A proline in a surface loop, with a tyrosine and a glutamate on nearby strands, marked the site studied on this DUF4242 domain-containing protein from Nocardioides. The binder was a 94-residue minibinder that faced the site with its third and fourth helices. All structures and binding effects described here were inferred by computation, not observed in experiments.

Target sequence: MSRGLPDSDRPGPPYVPRIDTIREHQVFLVERYQPGATLADVRASVARLDALRSQHGTVRHVSSTLVPREEAVFALFVADSVDAVIRLNRAAGLQVDRVVTGVYLTAGAHVEGVP

Starting binder sequence: MLSEEDFDELEELLDEMEELMDDKNNPGFKKLPPEIQKRFKRGHRFFRRYFEELREEAESGEEDEEALEYAYINLKSQVERRFKKLVELLEKSQ

The two are predicted to dock like this:
């Protein structure tokens, strides 16, 4: 009767990051001052990081954000340690100015707890 | 592989860029908006510092050669792009 049951005939996945899964992972934010960097430069750095993934299995690059006004790139990683993040970035030929730990949240995340 | 000639080439570009920002060599730089002057000066100090770090790492022989080459290529590309932008701004300010 109702089509409210799981939409198994719909191919698109629900695109909502699972906030509880993110809370279970320590994240590291790498700050790089990169004067004059372009989106193409950032794309190349991401490709380099991805190419090295198999050699650095305890580190996963999550995202990179170019902030042109600040002349900076902020790259987010999930990893076992700061040292693992630094090693990956150095192997990719990327500078690491500062690494801070943090909690990664996505826009529109549902607030956990009693409604 | 990175050579002394590679580092000499990049150092020369950094020196040329510095000359464009020097009052004695190019008084037009002081005519740019102050925030633009500050941005180029800050960027040049960073390029110079990072350049020296890469040169030192290459001389030590302890770093991954492929990573050093990639870092050098990235730095040189950023310096070249910034140099071109500076020239464009100086030409518009005449």

In the starting model, binder F46, F47 and R82 gathered around that proline, target P35. Binder Y70 and A71 lay against target G93, while binder R39 and R81 paired with target E71 and D41, respectively. Each candidate was made from the best design so far and compared with it.

The first candidate combined Y50K in helix 3 with Y70R in helix 4, and was strongly disfavored by the calculation. Y50 had rested on target Q95, and Y70 on target R48 and G93; the variant had no reliable bound model. Losing aromatic surface and bringing a positive charge near R48 could both have hurt, but the swaps were not tested separately.

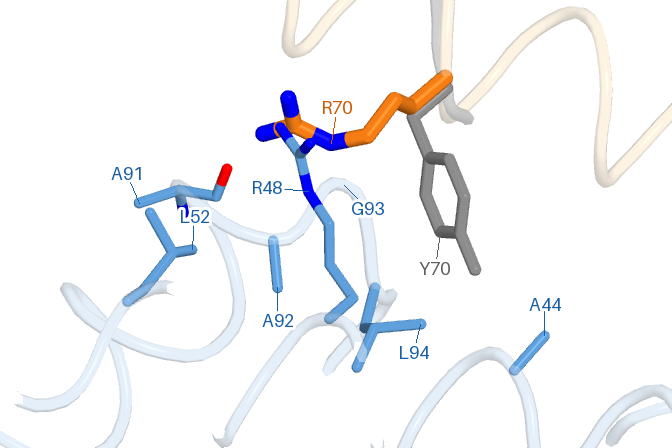
Y70R overlaid on the starting pose near target A44, R48 and G93, with the old side chain gray, the new one orange and target residues blue. Only one of the repeated predictions is pictured each time, with dashes for its possible hydrogen bonds; the text follows the consensus of the predictions, so the two can differ.

A67V, in helix 4, was predicted to diminish binding. The alanine had touched target A91, and with valine the binder's placement became uncertain. A branched side chain may have been too bulky for this close approach.

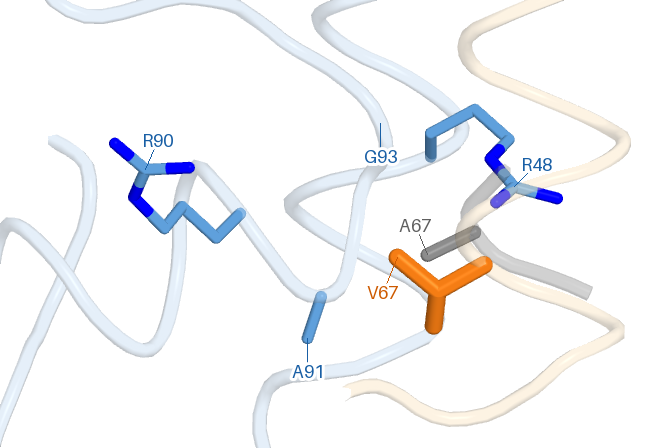
A67V beside target R48, R90, A91 and G93.

With R82Y, also in helix 4, the modelled interaction stayed about the same. Arginine had leaned on target P35 and formed a salt bridge with target E71. Tyrosine touched both and hydrogen-bonded to E71, apparently a fair exchange, but R82 was retained.

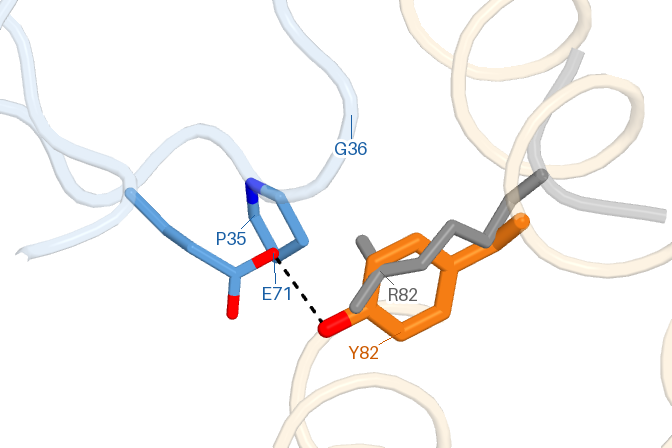
R82Y with target P35, G36 and E71.

The helix 4 swap A71D made the modelled interaction much weaker. Alanine had sat against target G93, and no dependable pose emerged with aspartate. Glycine lets a partner come right up to the backbone, which probably left little room for a larger, charged group that needs water around it.

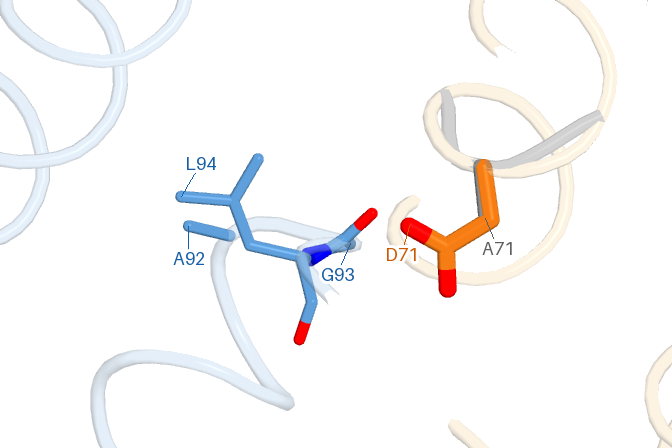
A71D overlaid on the starting pose beside target A92, G93 and L94.

Y70F was predicted to boost binding. Phenylalanine kept the tyrosine's contacts with target R48 and G93 and also reached target A44. Removing the hydroxyl presumably let the ring settle against this largely nonpolar patch, which includes the hydrocarbon stem of R48. This candidate became the best design so far.

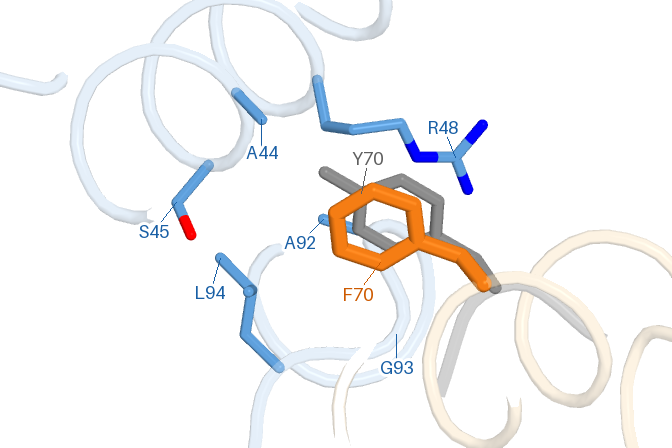
Y70F among target A44, S45, R48, G93 and L94.

The calculation disfavored the pairing of F47I, in helix 3, with F70Q. The two rings had covered target P35 and the patch around target A44, and the variant could not be placed with confidence. Either swap, or both, could have been responsible.

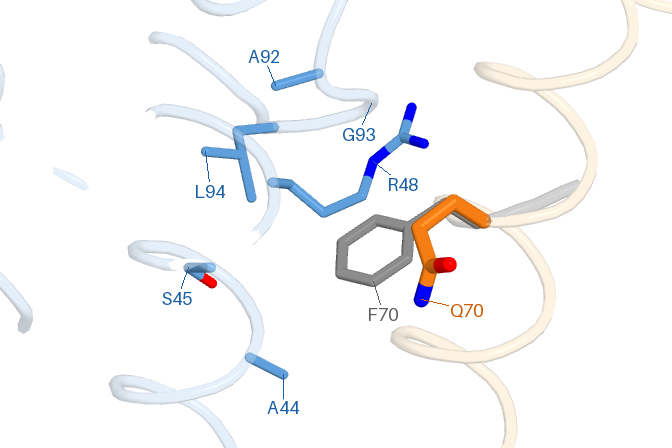
F70Q overlaid on the earlier pose near target A44, R48 and G93.

Next came R39K in helix 3 with Q78K in helix 4, and the modelled interaction got weaker. K39 still touched target E71 but lost the arginine's salt bridge. Q78 had only grazed target Q34, P35 and A37, whereas K78 lay against Q34 and A37. The missing salt bridge was a plausible cost, though neither swap was isolated.

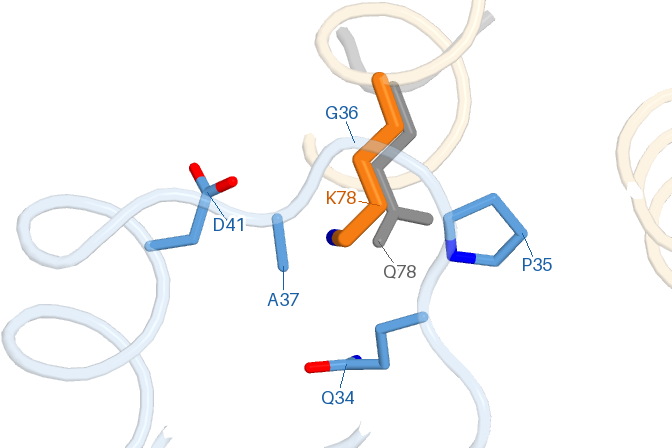
Q78K beside target Q34, P35, A37 and D41.

Y50H was predicted to diminish binding. Histidine preserved the tyrosine's packing on target Q95 and added hydrogen bonds to target Q95 and D97, so the contacts alone did not explain the result. Hydrogen bonds at a surface compete with water and need not be a net gain.

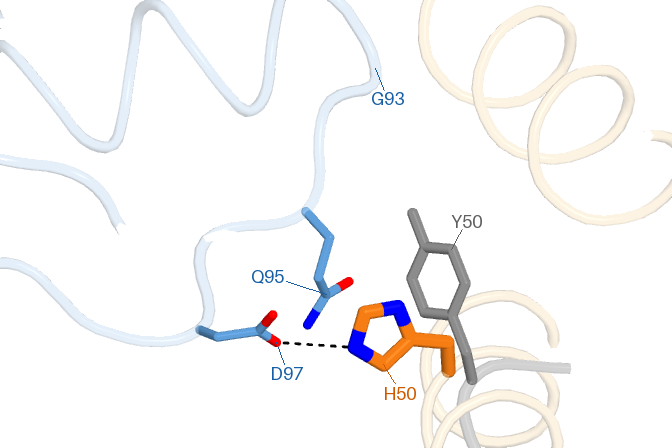
Y50H with target G93, Q95 and D97.

Shortening a helix 4 side chain through Q78N weakened the modelled interaction. Asparagine brushed only target Q34, falling short of P35 and A37. Elsewhere, binder F70 lost contact with target A44 and R48, and binder R81 with target T38, suggesting that a small change had shifted the seating of the helix.

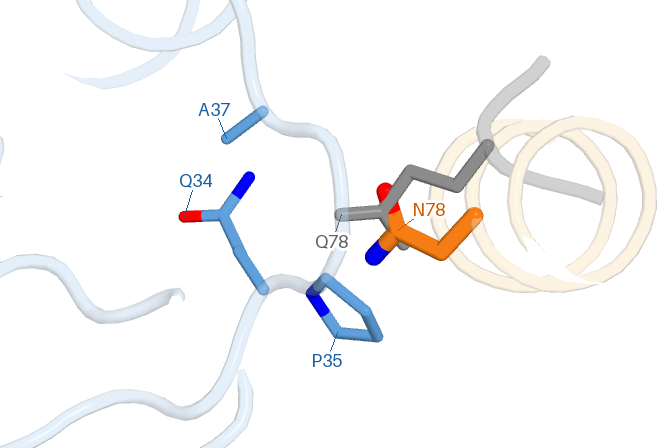
Q78N near target Q34, P35 and A37.

Y50L was strongly disfavored by the calculation. The tyrosine's contact with target Q95 gave way to a complex with no trustworthy pose. Taken with the histidine and lysine candidates, this suggested that the position suited a large aromatic ring better than a smaller ring or an aliphatic chain.

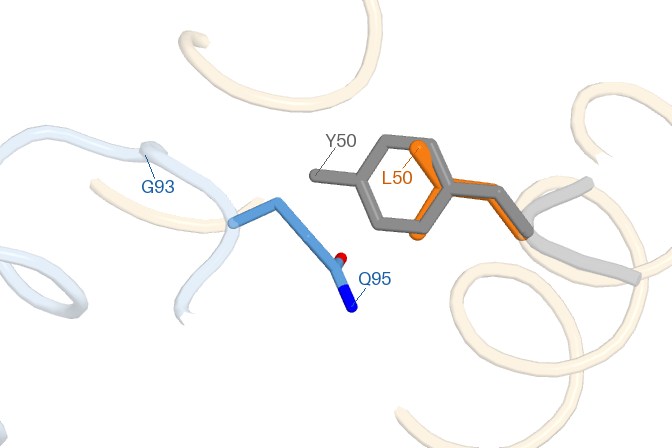
Y50L beside target G93 and Q95.

For E66I, in helix 4, the prediction was diminished binding. Glutamate had only skimmed target R48 in the best design so far, although it formed a salt bridge there in the starting model. Isoleucine made no lasting contact with the target, and probably gave up a useful electrostatic attraction.

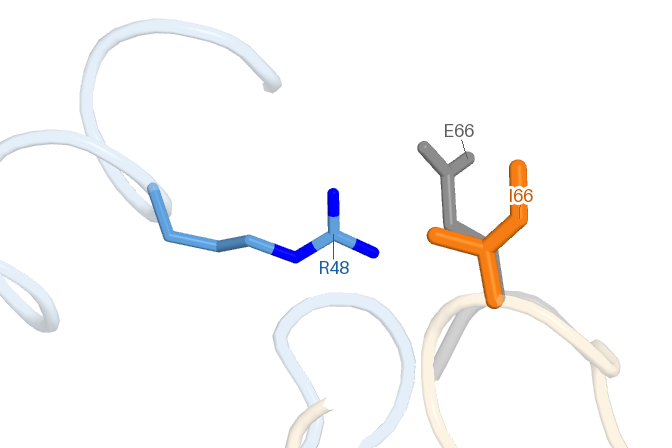
E66I near target R48.

The modelled interaction also got weaker with F70L. Leucine touched target R48 and A92 but missed A44 and G93, which phenylalanine had covered. Binder R39 and N74 gained hydrogen bonds to the backbone of target R69 and G93, respectively, while binder R81 lost contact with target T38. Hydrophobicity alone seemed a poor substitute for a broad, flat ring.

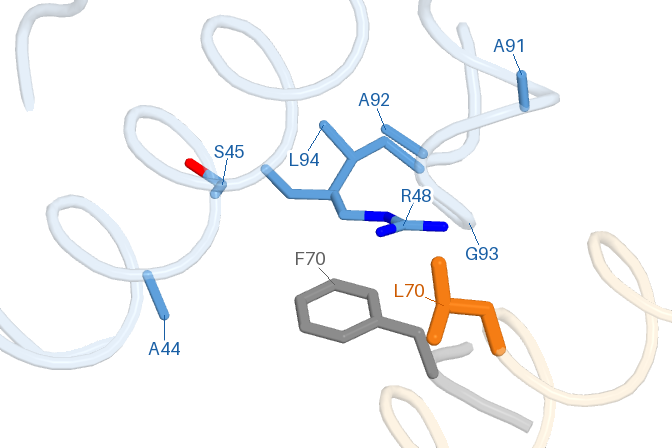
F70L among target A44, R48, A92 and G93.

R82N was disfavored by the calculation. Asparagine nestled against target P35 and hydrogen-bonded to its backbone, but gave up the salt bridge to target E71. Since neutral tyrosine had been tolerated here, reaching E71 may have mattered more than carrying a charge.

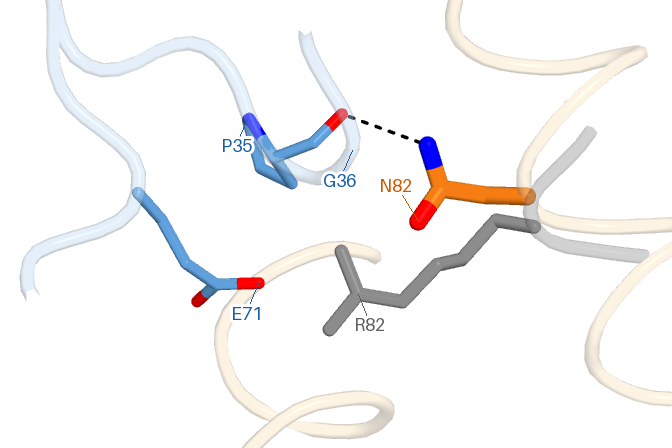
R82N with target P35, G36 and E71.

R81K, in helix 4, was predicted to diminish binding sharply. Arginine had hydrogen-bonded to the backbone of target G36, lain against target T38 and formed a salt bridge with target D41. Lysine kept the charge, yet yielded no convincing pose. Its single amino group probably could not bridge these partners as arginine's broad guanidinium group had.

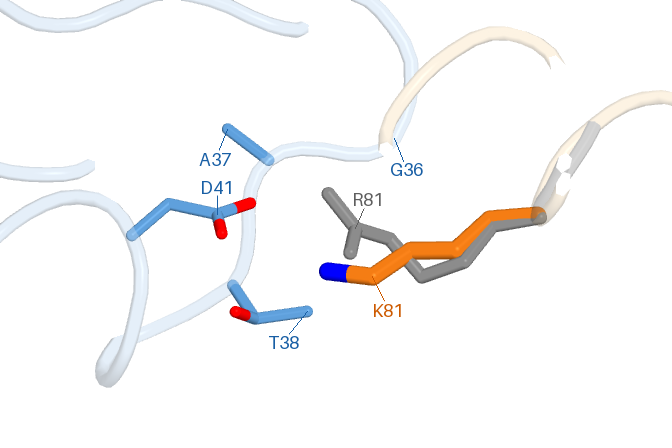
R81K overlaid on the earlier pose beside target G36, A37, T38 and D41.

A candidate joining F46I in helix 3 with N74Q in helix 4 was strongly favored by the calculation. I46 kept the phenylalanine's contacts with target Y33 and P35 but let go of Q95. N74 had scarcely reached target Q34 and D41, whereas the longer Q74 pressed against D41 and hydrogen-bonded to its backbone.

The surroundings changed too. Binder R49 formed a salt bridge with target D97, and binder Y50 hydrogen-bonded to D97 and the backbone of target Y33. Binder R42 and A67 lost their contacts with target Y33 and A91, respectively. Neither swap could be credited alone, and both were carried forward in the new best design so far.

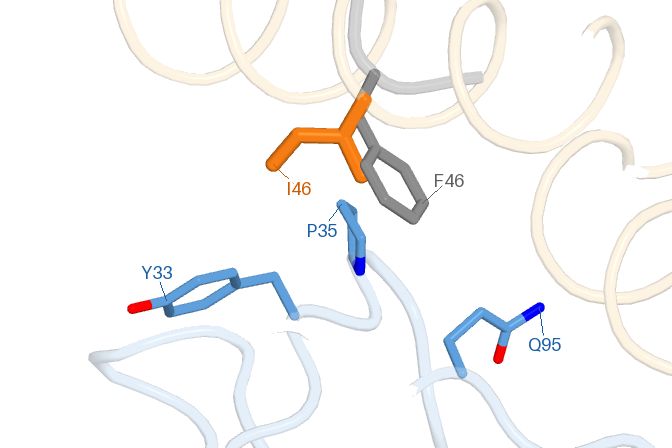
F46I beside target Y33, P35 and Q95.

With F47Q, the modelled interaction got much stronger. Phenylalanine had simply rested on target P35; glutamine kept that contact and added a hydrogen bond to the proline's backbone. Binder Q78 now touched target G36 and hydrogen-bonded to target D41, and binder R39 bonded to the backbone of target R69, while the newly gained polar links of binder R49 and Y50 disappeared. A slimmer side chain able to satisfy a backbone carbonyl probably fitted the loop better. The swap was kept.

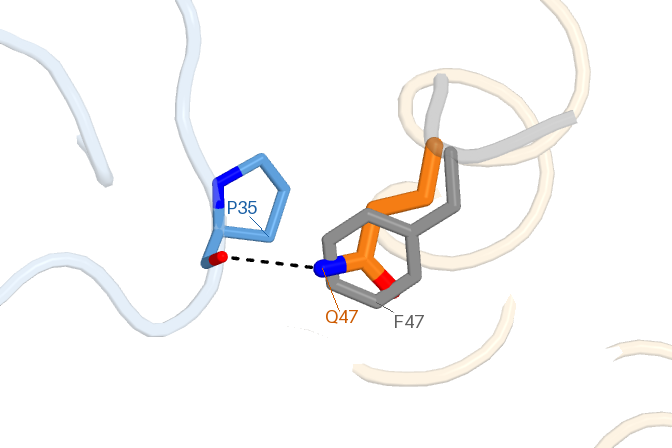
F47Q against target P35.

That candidate was the best overall. It carried F46I, F47Q, Y70F and N74Q, had a confidently modelled interface, and was predicted to bind far more strongly than the starting design.

Final binder sequence: MLSEEDFDELEELLDEMEELMDDKNNPGFKKLPPEIQKRFKRGHRIQRRYFEELREEAESGEEDEEALEFAYIQLKSQVERRFKKLVELLEKSQ

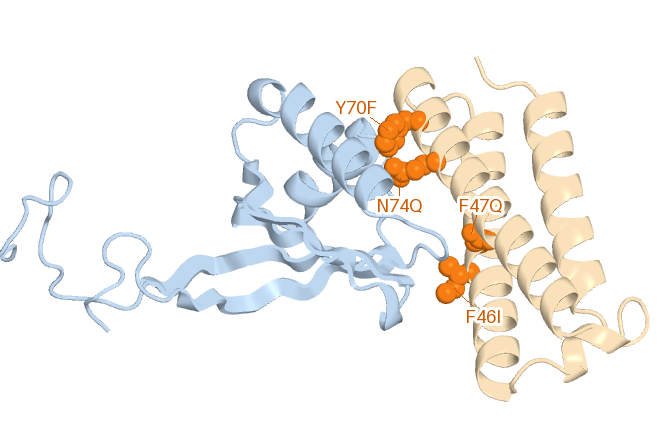
The whole final complex, with the target pale blue, the binder pale orange and side chains that differ from the start as orange spheres.

For this target, the predictions favored combining packing with hydrogen bonds along the stretch from P35 to D41. On the binder, that meant glutamine at 47 for the proline's backbone, arginine at 81 for G36 and D41, and glutamine at 78. Isoleucine at 46 and glutamine at 74 were favored as a pair. Aromatic rings were preferred at binder positions 70 and 50: phenylalanine over the target's A44 and R48 patch, and tyrosine against target Q95.

Complementary charges surrounded these contacts in the final model, where binder R39 and R42 met target E71, binder E66 met target R48, and binder E57 and E63 met target R90. Binder position 82 accepted a long side chain, either arginine or tyrosine, while 67 and 71 did best left as alanine. The calculations argued against adding bulk or charge at those alanines, shortening 78 or 82, removing the acid at 66, replacing the rings at 50 and 70 with smaller or aliphatic groups, and treating lysine as equivalent to arginine at 81.